Side-chain replacements in a nanobody against a class III aminotransferase

An aspartate on a helix of this bacterial class III aminotransferase sat in the middle of the binding site, where it hydrogen-bonded to the backbone of the starting nanobody's CDR2 loop. All structures and binding effects described here were predicted by computation, and none was measured in a laboratory.

The target sequence: MAAMAARSEVLEVFAREVPYFNTFGGNPVSMAAAGAVLDVIEDEELMANAARVGTALRDELTRMAADDPRIGDVRGAGLYVGVEMVTDRESAGPDRAAAHDLVNAMRDRKVLISVCGAQGSVLKVRPPLVFSLSDVDWFCTEFADALRELR

The starting nanobody: QVQLQESGGGLVQAGGSLRLSCAASGTIFRIRIMGWYRQAPGKEREFVATIYYLGLTEYADSVKGRFTISRDNAKNTVYLQMNSLKPEDTAVYYCAVATRRVRIRSGENLYWGQGTQVTVSS

Folding the sequences together gives this model.
């Protein structure tokens, strides 16, 4: 919200200040003002996109977890996603080796993710704000293929 | 070198339904993205719907709730079920596919079909 509040401040404040939009009147030289308006509109689209895309990403990974006992938890908010690797569902013991194997398998597929957590067993998936549903499909397809390869 | 075969267009009265199909062939690569675009006379080609390999979908606002896209990955075939058709839906409908990650709404880097005419009479 802080970054979006700063960008929303540009839109909200400048939208209420009529002179800002009047910089378009009379010539196209108001590239900076036009750029600021476009930046605010783009930022709002990015936040709506992040919410929609982040939900799709977590939903797909959660669906995979239902079918793969090596995944113990999928958590996060927006585009910040954690995938916890476990030794088995009953004990839910952290599986650092599985996490590192998956990082390496994904790197071989040209997908860079990292591990975190106190035990090094959580995959950290933090896609950029411009991540799209096409990117979710790509990532999750590669992720599923990597899991299958590591059985 | 992807080859696309569209079918299912035609003339229909307003409120009616049509189902478009498009079969893709000629590639050894997974077809990641399949979708539909349309172009009315005198207008630019516009995005209608897309479906990704895992089944995620996107729709243009103008067709959401009326059109349903689906795919059969075993047949490399995409379908567009068009319900509650309006005269404004009259256009040539184009199938489009990609074997790699692209931005579907821009229409760039897609393989295109030849199009099928859909005409909705009042």
């Amino acid at each position: 919200m802080a970054a979006m509040a700063a960008r929303s401040e540009v839109l909200e404040v400048f939208a209420r200040e009529v002179p800002y939009f009047n910089t378009f009147g009379g010539n196209p030289v108001s590239m900076a003002a036009a750029g600021a308006v476009l930046d605010v509109i783009e930022d709002e689209e990015l936040m709506a996109n992040a919410a929609r895309v982040g939900t799709a990403l977590r939903d797909e990974l959660t669906r995979m977890a239902a079918d793969d006992p090596r995944i113990g938890d999928v958590r996060g908010a927006g585009l910040y996603v954690g995938v916890e690797m476990v030794t088995d569902r009953e004990s839910a013991g952290p599986d650092r080796a599985a996490a590192h194997d998956l990082v390496n398998a994904m790197r071989d597929r040209k997908v860079l993710i990292s591990v975190c957590g106190a035990q090094g067993s959580v995959l950290k998936v933090r896609p950029p704000l411009v991540f799209s549903l096409s990117d979710v499909d790509w990532f999750c397809t590669e992720f599923a293929d990597a899991l299958r390869e590591l059985r | 070198q992807v080859q696309l075969q569209e079918s299912g267009g035609g003339l229909v009265q307003a409120g009616g339904s049509l189902r478009l199909s498009c079969a893709a062939s000629g590639t050894i690569f997974r077809i990641r993205i399949m979708g539909w675009y349309r172009q009315a006379p005198g207008k630019e080609r516009e995005f209608v719907a897309t479906i990704y390999y895992l089944g995620l979908t996107e729709y243009a606002d103008s067709v959401k709730g009326r059109f349903t896209i689906s795919r059969d990955n075993a047949k490399n075939t995409v379908y567009l079920q068009m319900n509650s058709l309006k005269p404004e839906d009259t256009a040539v409908y184009y199938c489009a596919v990609a074997t790699r990650r692209v931005r579907i709404r821009s229409g760039e880097n897609l393989y295109w079909g030849q199009g099928t005419q859909v005409t909705v009479s009042s």

Numbering is sequential along each chain and follows no antibody scheme. The aspartate was target D137, and binder Y52, Y53 and L54 gathered around it. From CDR1 and CDR3, binder R30, R32 and R101 formed salt bridges with target D145, E142 and D135, respectively.

In trial 1, swapping R32S+Y52N into the starting design was predicted to impair binding severely. Binder R32 had rested against target W138 while pairing with E142, and binder Y52 had covered target L133, S134 and D137. The variant could not be placed reliably on the target. Both new side chains probably lacked the reach for those contacts, though their separate costs were unknown.

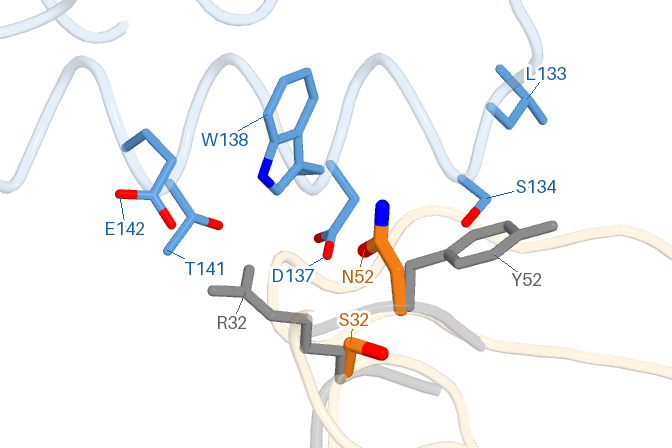
R32S+Y52N overlaid on the earlier pose near target L133, D137, W138 and E142, with old side chains gray, new ones orange and target residues blue. In every panel, a dashed line is a polar contact in that particular model; some don't hold up in repeat predictions, and the text doesn't count them.

In trial 2, the binder carrying L54K+V102D showed a large loss of computed affinity compared with the starting design. Binder L54 had lain against target D137 and C140, and the backbone of binder V102 had hydrogen-bonded to target S134. No dependable complex emerged. One possibility is that the new aspartate was repelled by nearby target D135 and D137, but the lysine may also have contributed.

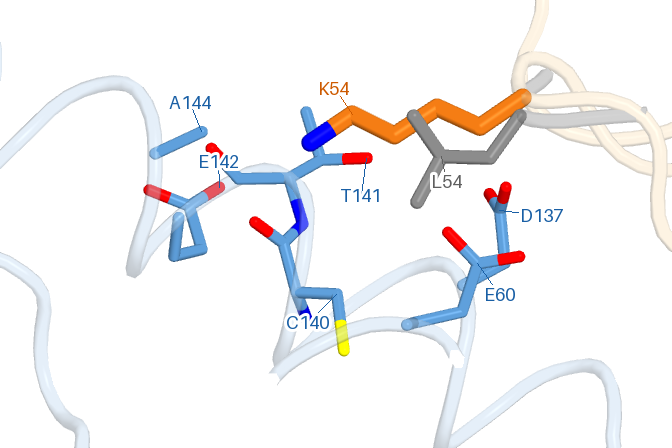
L54K overlaid on the earlier pose, with target E60, D137, C140 and T141.

The I33L+Y53R variant of trial 3 was expected to bind far more weakly than the starting design. Binder I33 had only grazed target S134, and binder Y53 had bonded to target D137 through its backbone. Arginine could in principle keep that bond, and the variant's position was uncertain, so the contacts did not explain the loss.

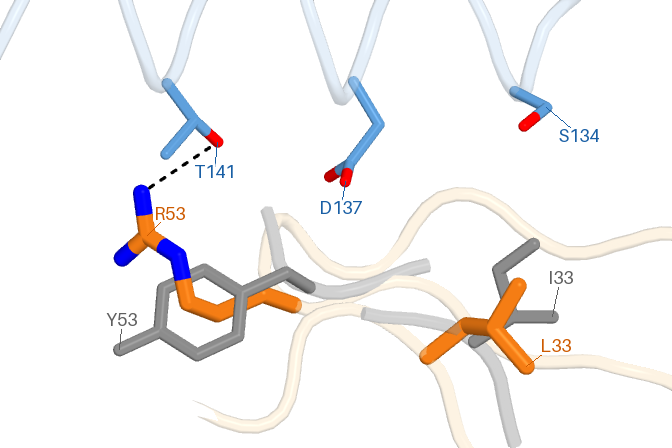
I33L+Y53R beside target S134, D137 and T141.

In trial 4, the binder bearing Y52L+R101L was modelled to engage the target much less tightly than the starting design did. Binder R101 had stretched across target S134, D135 and W138, pairing with the aspartate. No convincing binding mode remained. Leucine offers neither that reach nor the flat face of binder Y52, so the interface may have lost packing on both loops.

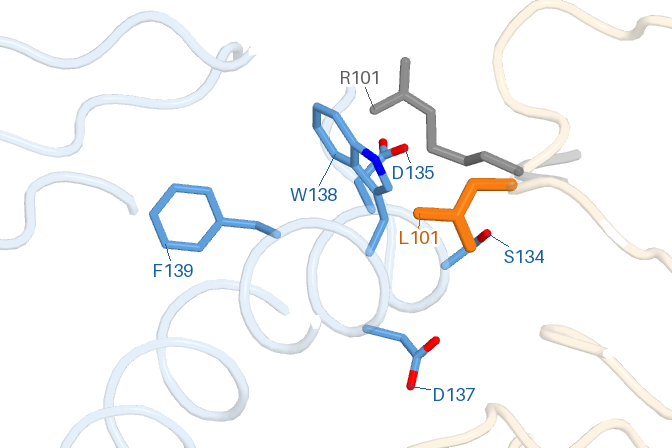
R101L overlaid on the earlier pose, with target S134, D135, D137 and W138.

Trial 5 made T57L+I104P, and the prediction was that binding would improve. Binder position 57 merely brushed target L133 before and after, and position 104 had no lasting target contact with either side chain. Elsewhere, target T141 lost its packing with binder R30 and gained packing with binder L54. Direct contacts did not account for the gain, although proline might have stiffened CDR3. Both replacements were carried forward in the best design so far.

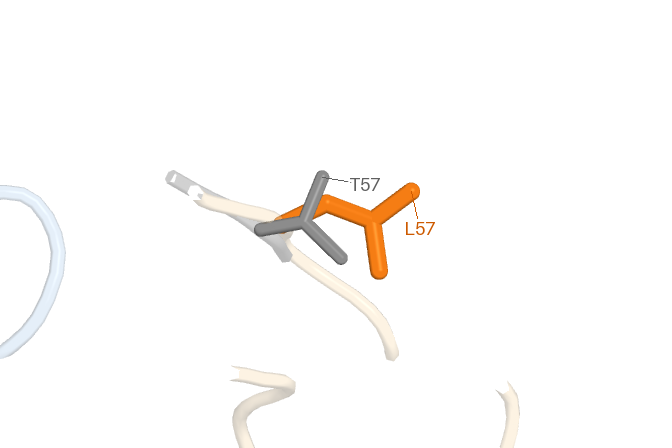
T57L on the binder, with no target residue near enough to be drawn.

For the binder carrying R32D+Y53H in trial 6, predicted association was strongly disfavored relative to the best design so far. In that design, binder R32 hydrogen-bonded to target T141 and paired with E142, while binder Y53 leaned on target T141. The variant had no trustworthy placement. An aspartate facing target E142 could have turned attraction into repulsion, and histidine offered a smaller, more polar ring.

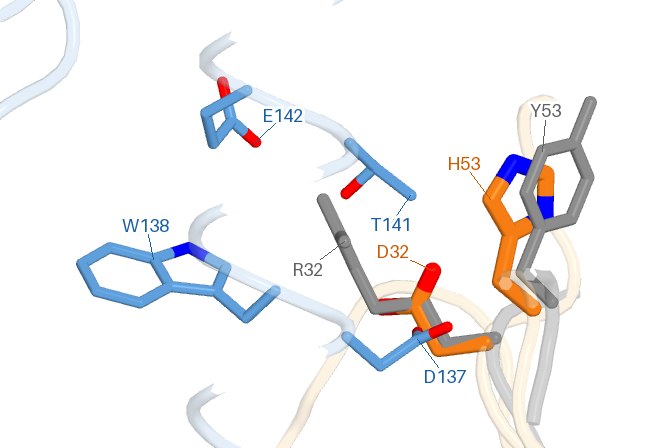
R32D+Y53H overlaid on the earlier pose, with target D137, W138, T141 and E142.

Introduced into the best design so far in trial 7, R30S+L56K sharply reduced computed binding. Binder R30 had paired with target D145, albeit near the like charge of target R148, and binder L56 had made a hydrophobic contact with target V136. The new contacts could not be established. Serine was presumably too short to reach the aspartate, and lysine would have brought a charge against a nonpolar side chain.

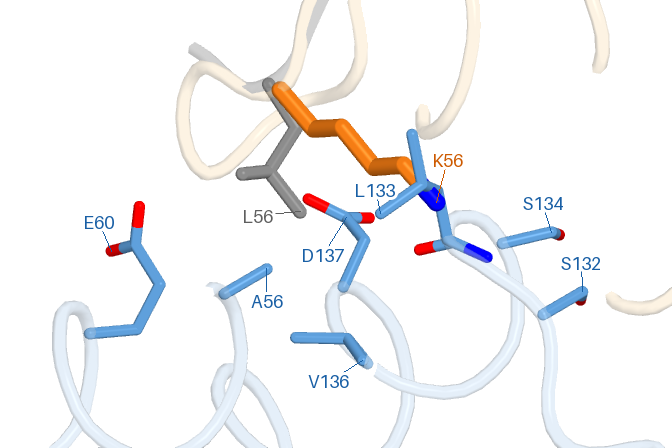
L56K overlaid on the earlier pose, with target A56, E60, L133 and V136.

In trial 8, Y53N+L56Y brought a steep drop in predicted affinity compared with the best design so far. It removed the binder ring lying on target T141 and enlarged the side chain facing target V136, leaving no well-defined complex. Too little bulk at one position and too much at the other was a plausible reading.

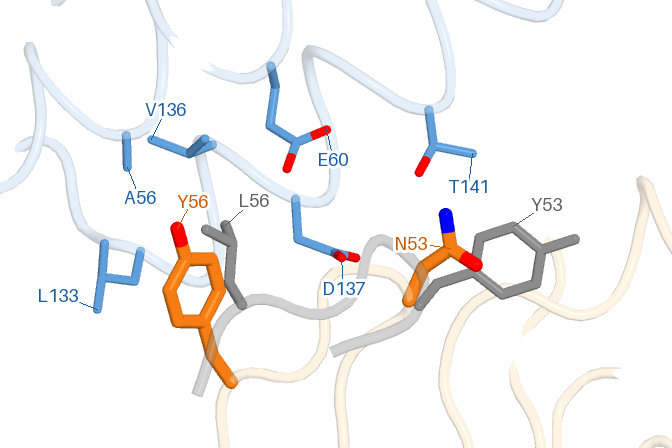
Y53N+L56Y among target E60, L133, V136, D137 and T141.

Trial 9's variant, R30Y+Y53Q, was expected to show much weaker binding than the best design so far. Its orientation on the target was unresolved. Tyrosine could not reproduce the salt bridge from binder R30 to target D145, and flexible glutamine was probably a poor substitute for an aromatic ring beside target T141.

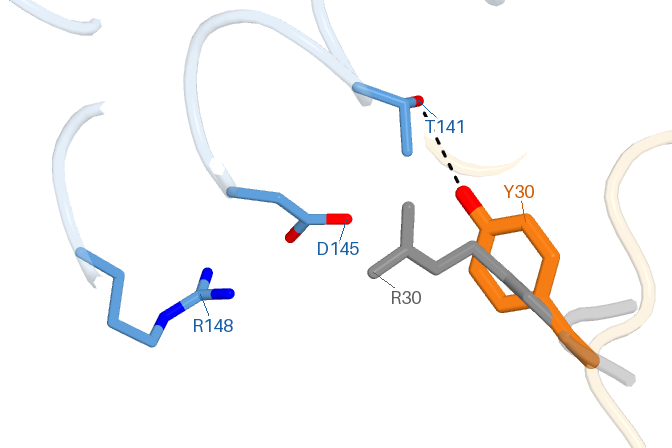
R30Y near target T141, D145 and R148.

With Y52D+L56Y in trial 10, the binder was modelled to hold the target far less tightly than the best design so far did. No reliable structure showed the new contacts, but aspartate would have put a negative charge where the ring of binder Y52 had met target D137. Tyrosine facing target V136 again appeared in a losing pair, which raised suspicion without isolating its effect.

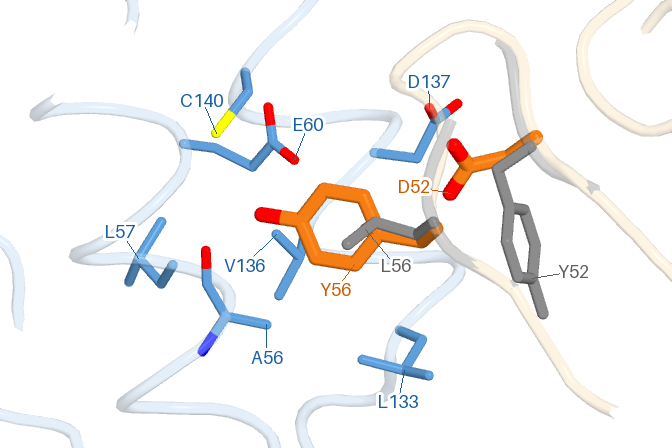
Y52D+L56Y overlaid on the earlier pose, with target E60, L133, V136 and D137.

Trial 11 made Y53N+E58N, and binding was predicted to be badly compromised. Binder Y53 had touched target T141, and binder E58 had lain along target L133. The variant found no settled position. Asparagine is shorter than either original residue and may have left both patches uncovered.

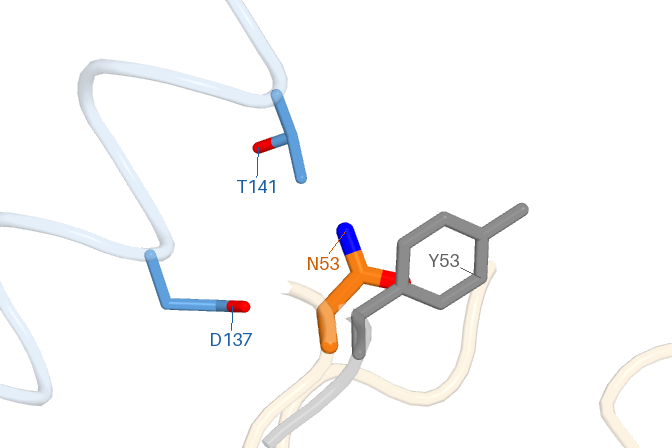
Y53N overlaid on the earlier pose, with target D137 and T141.

For R32E+L57F in trial 12, computed association was much less favorable than for the best design so far, and the binding geometry was unclear. Binder L57 had hardly reached target L133, whereas binder R32 had paired with target E142. The charge reversal was therefore the likelier cause, although the bulkier phenylalanine could not be cleared.

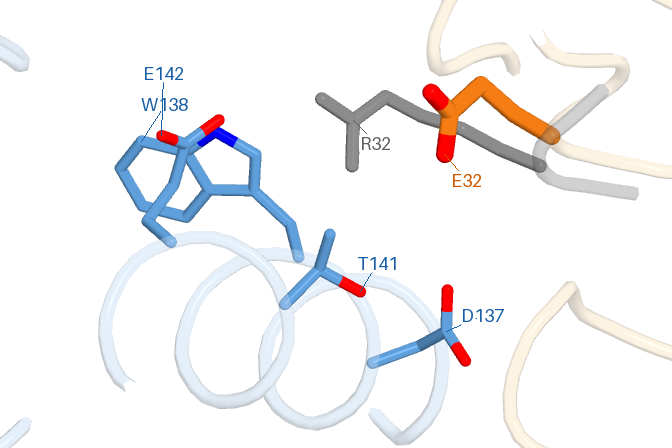
R32E near target D137, W138, T141 and E142.

Swapped into the best design so far in trial 13, L54R+R101W boosted predicted binding. Binder R54 kept the leucine's backbone bond to target D137 and its packing against D137, C140 and T141, while a simple contact with target E60 became a salt bridge. Arginine seemed to suit this spot because its hydrocarbon stem could lie along the helix while its charged tip reached the glutamate.

Binder W101 gave up the salt bridge to target D135, but spread over target S134, D137, W138 and T141 and hydrogen-bonded to D137. Tryptophan can do both jobs, having a broad ring system with an NH donor. Binder R103 also settled against target S132, while binder R30 lost its bridge to target D145 and binder R32 lost its bonds to target T141 and E142. The new contacts apparently outweighed those losses. Neither replacement could be credited alone, and both were kept.

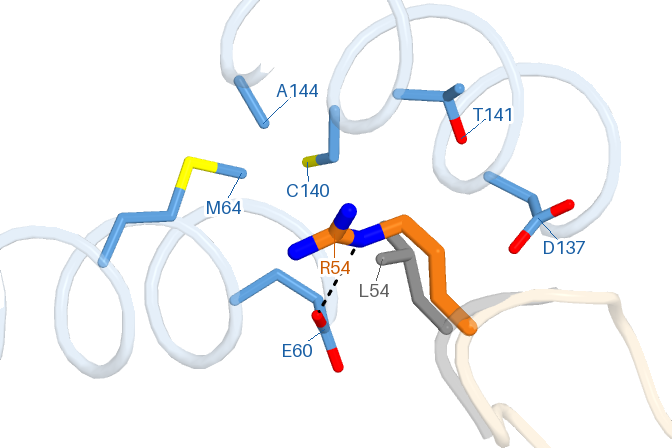
L54R among target E60, M64, D137, C140 and T141.

In trial 14, the binder carrying R32P+Y53W showed a gain in computed affinity over the best design so far. Binder R32 by then only skimmed target D137, as did the proline, so there was no salt bridge left to lose. Binder W53 preserved the backbone bond to target D137, and binder R30 recovered its contact with target T141 and its bridge to D145. Since contacts at the replaced positions were unchanged, the benefit may have come from loop shape. Both replacements were carried forward.

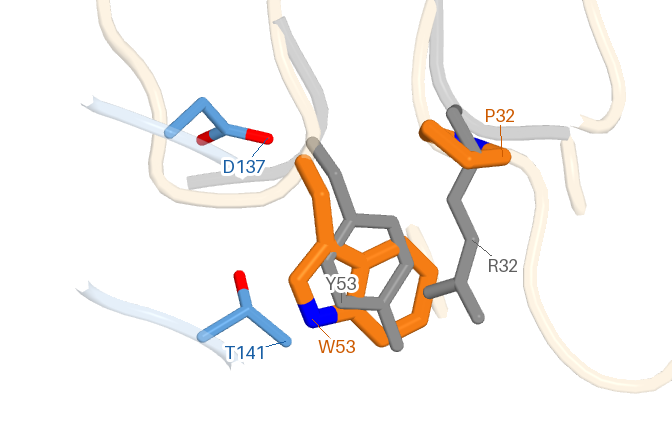
R32P+Y53W beside target D137 and T141.

The R54L+W101N variant of trial 15 was expected to bind far more weakly than the best design so far, and it yielded no credible complex. Leucine could not pair with target E60, and asparagine could hardly cover the stretch from target S134 to T141. Earlier designs had bound in the models with leucine at binder position 54, so the small residue at 101 was the stronger suspect.

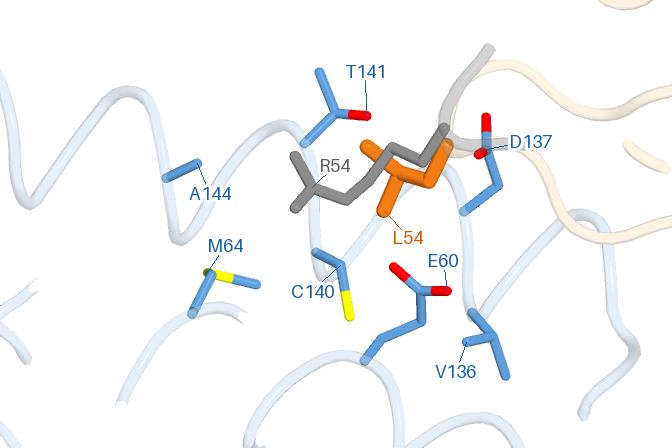
R54L overlaid on the earlier pose, with target E60, M64, D137 and C140.

In trial 16, the binder bearing R54G+R103Y was modelled to engage the target much less tightly than the best design so far did. Binder G54 retained the backbone bond to target D137 but lost the helix packing and the bridge to target E60. Binder R103 had bonded to the backbone of target V130, rested on S132 and paired with D135, whereas tyrosine only grazed target S134. Binder R30 also slipped off target T141. The surviving backbone bond apparently could not make up for the missing arginine side chains.

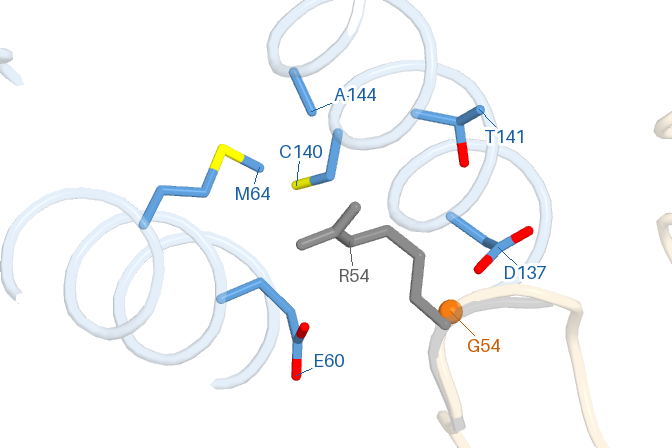
R54G among target E60, M64, D137, C140 and T141.

The best design overall came from trial 14. It carried R32P+Y53W+L54R+T57L+R101W+I104P and was predicted to bind far better than the starting nanobody.

Its sequence: QVQLQESGGGLVQAGGSLRLSCAASGTIFRIPIMGWYRQAPGKEREFVATIYWRGLLEYADSVKGRFTISRDNAKNTVYLQMNSLKPEDTAVYYCAVATRWVRPRSGENLYWGQGTQVTVSS

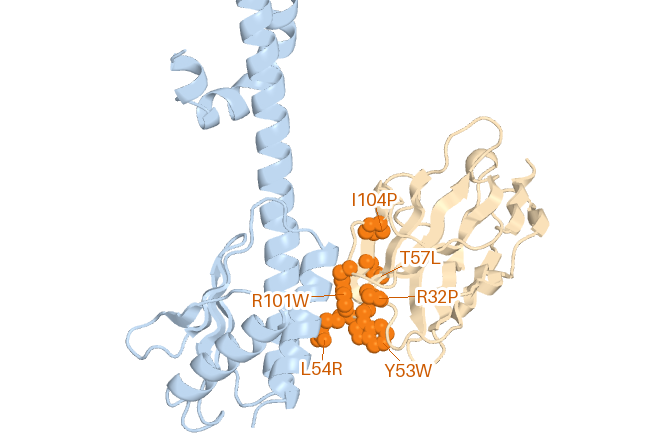
The whole final complex, with the target pale blue, the binder pale orange and the side chains that differ from the start as orange spheres.

The predictions favored a binder that surrounded target D137, with backbone hydrogen bonds from binder positions 53 and 54, a tyrosine at 52 and a large hydrogen-bond donor such as tryptophan at 101. They also favored a large aromatic residue at binder position 53, a leucine at 56 against target V136, and a valine at 102 with its backbone bonded to target S134. Around this center, the preferred charges were complementary: binder R54, R103 and R30 met target E60, D135 and D145, respectively, and binder E58 met target R52. Proline was accepted at binder positions 32 and 104 when they made little or no contact.

The predictions argued against shortening the main contact residues, putting acidic side chains at binder positions 32, 52 or 102 near this acidic helix, and placing lysine or tyrosine at binder position 56. Every replacement was tested with a partner, so these preferences for individual positions remain inferences.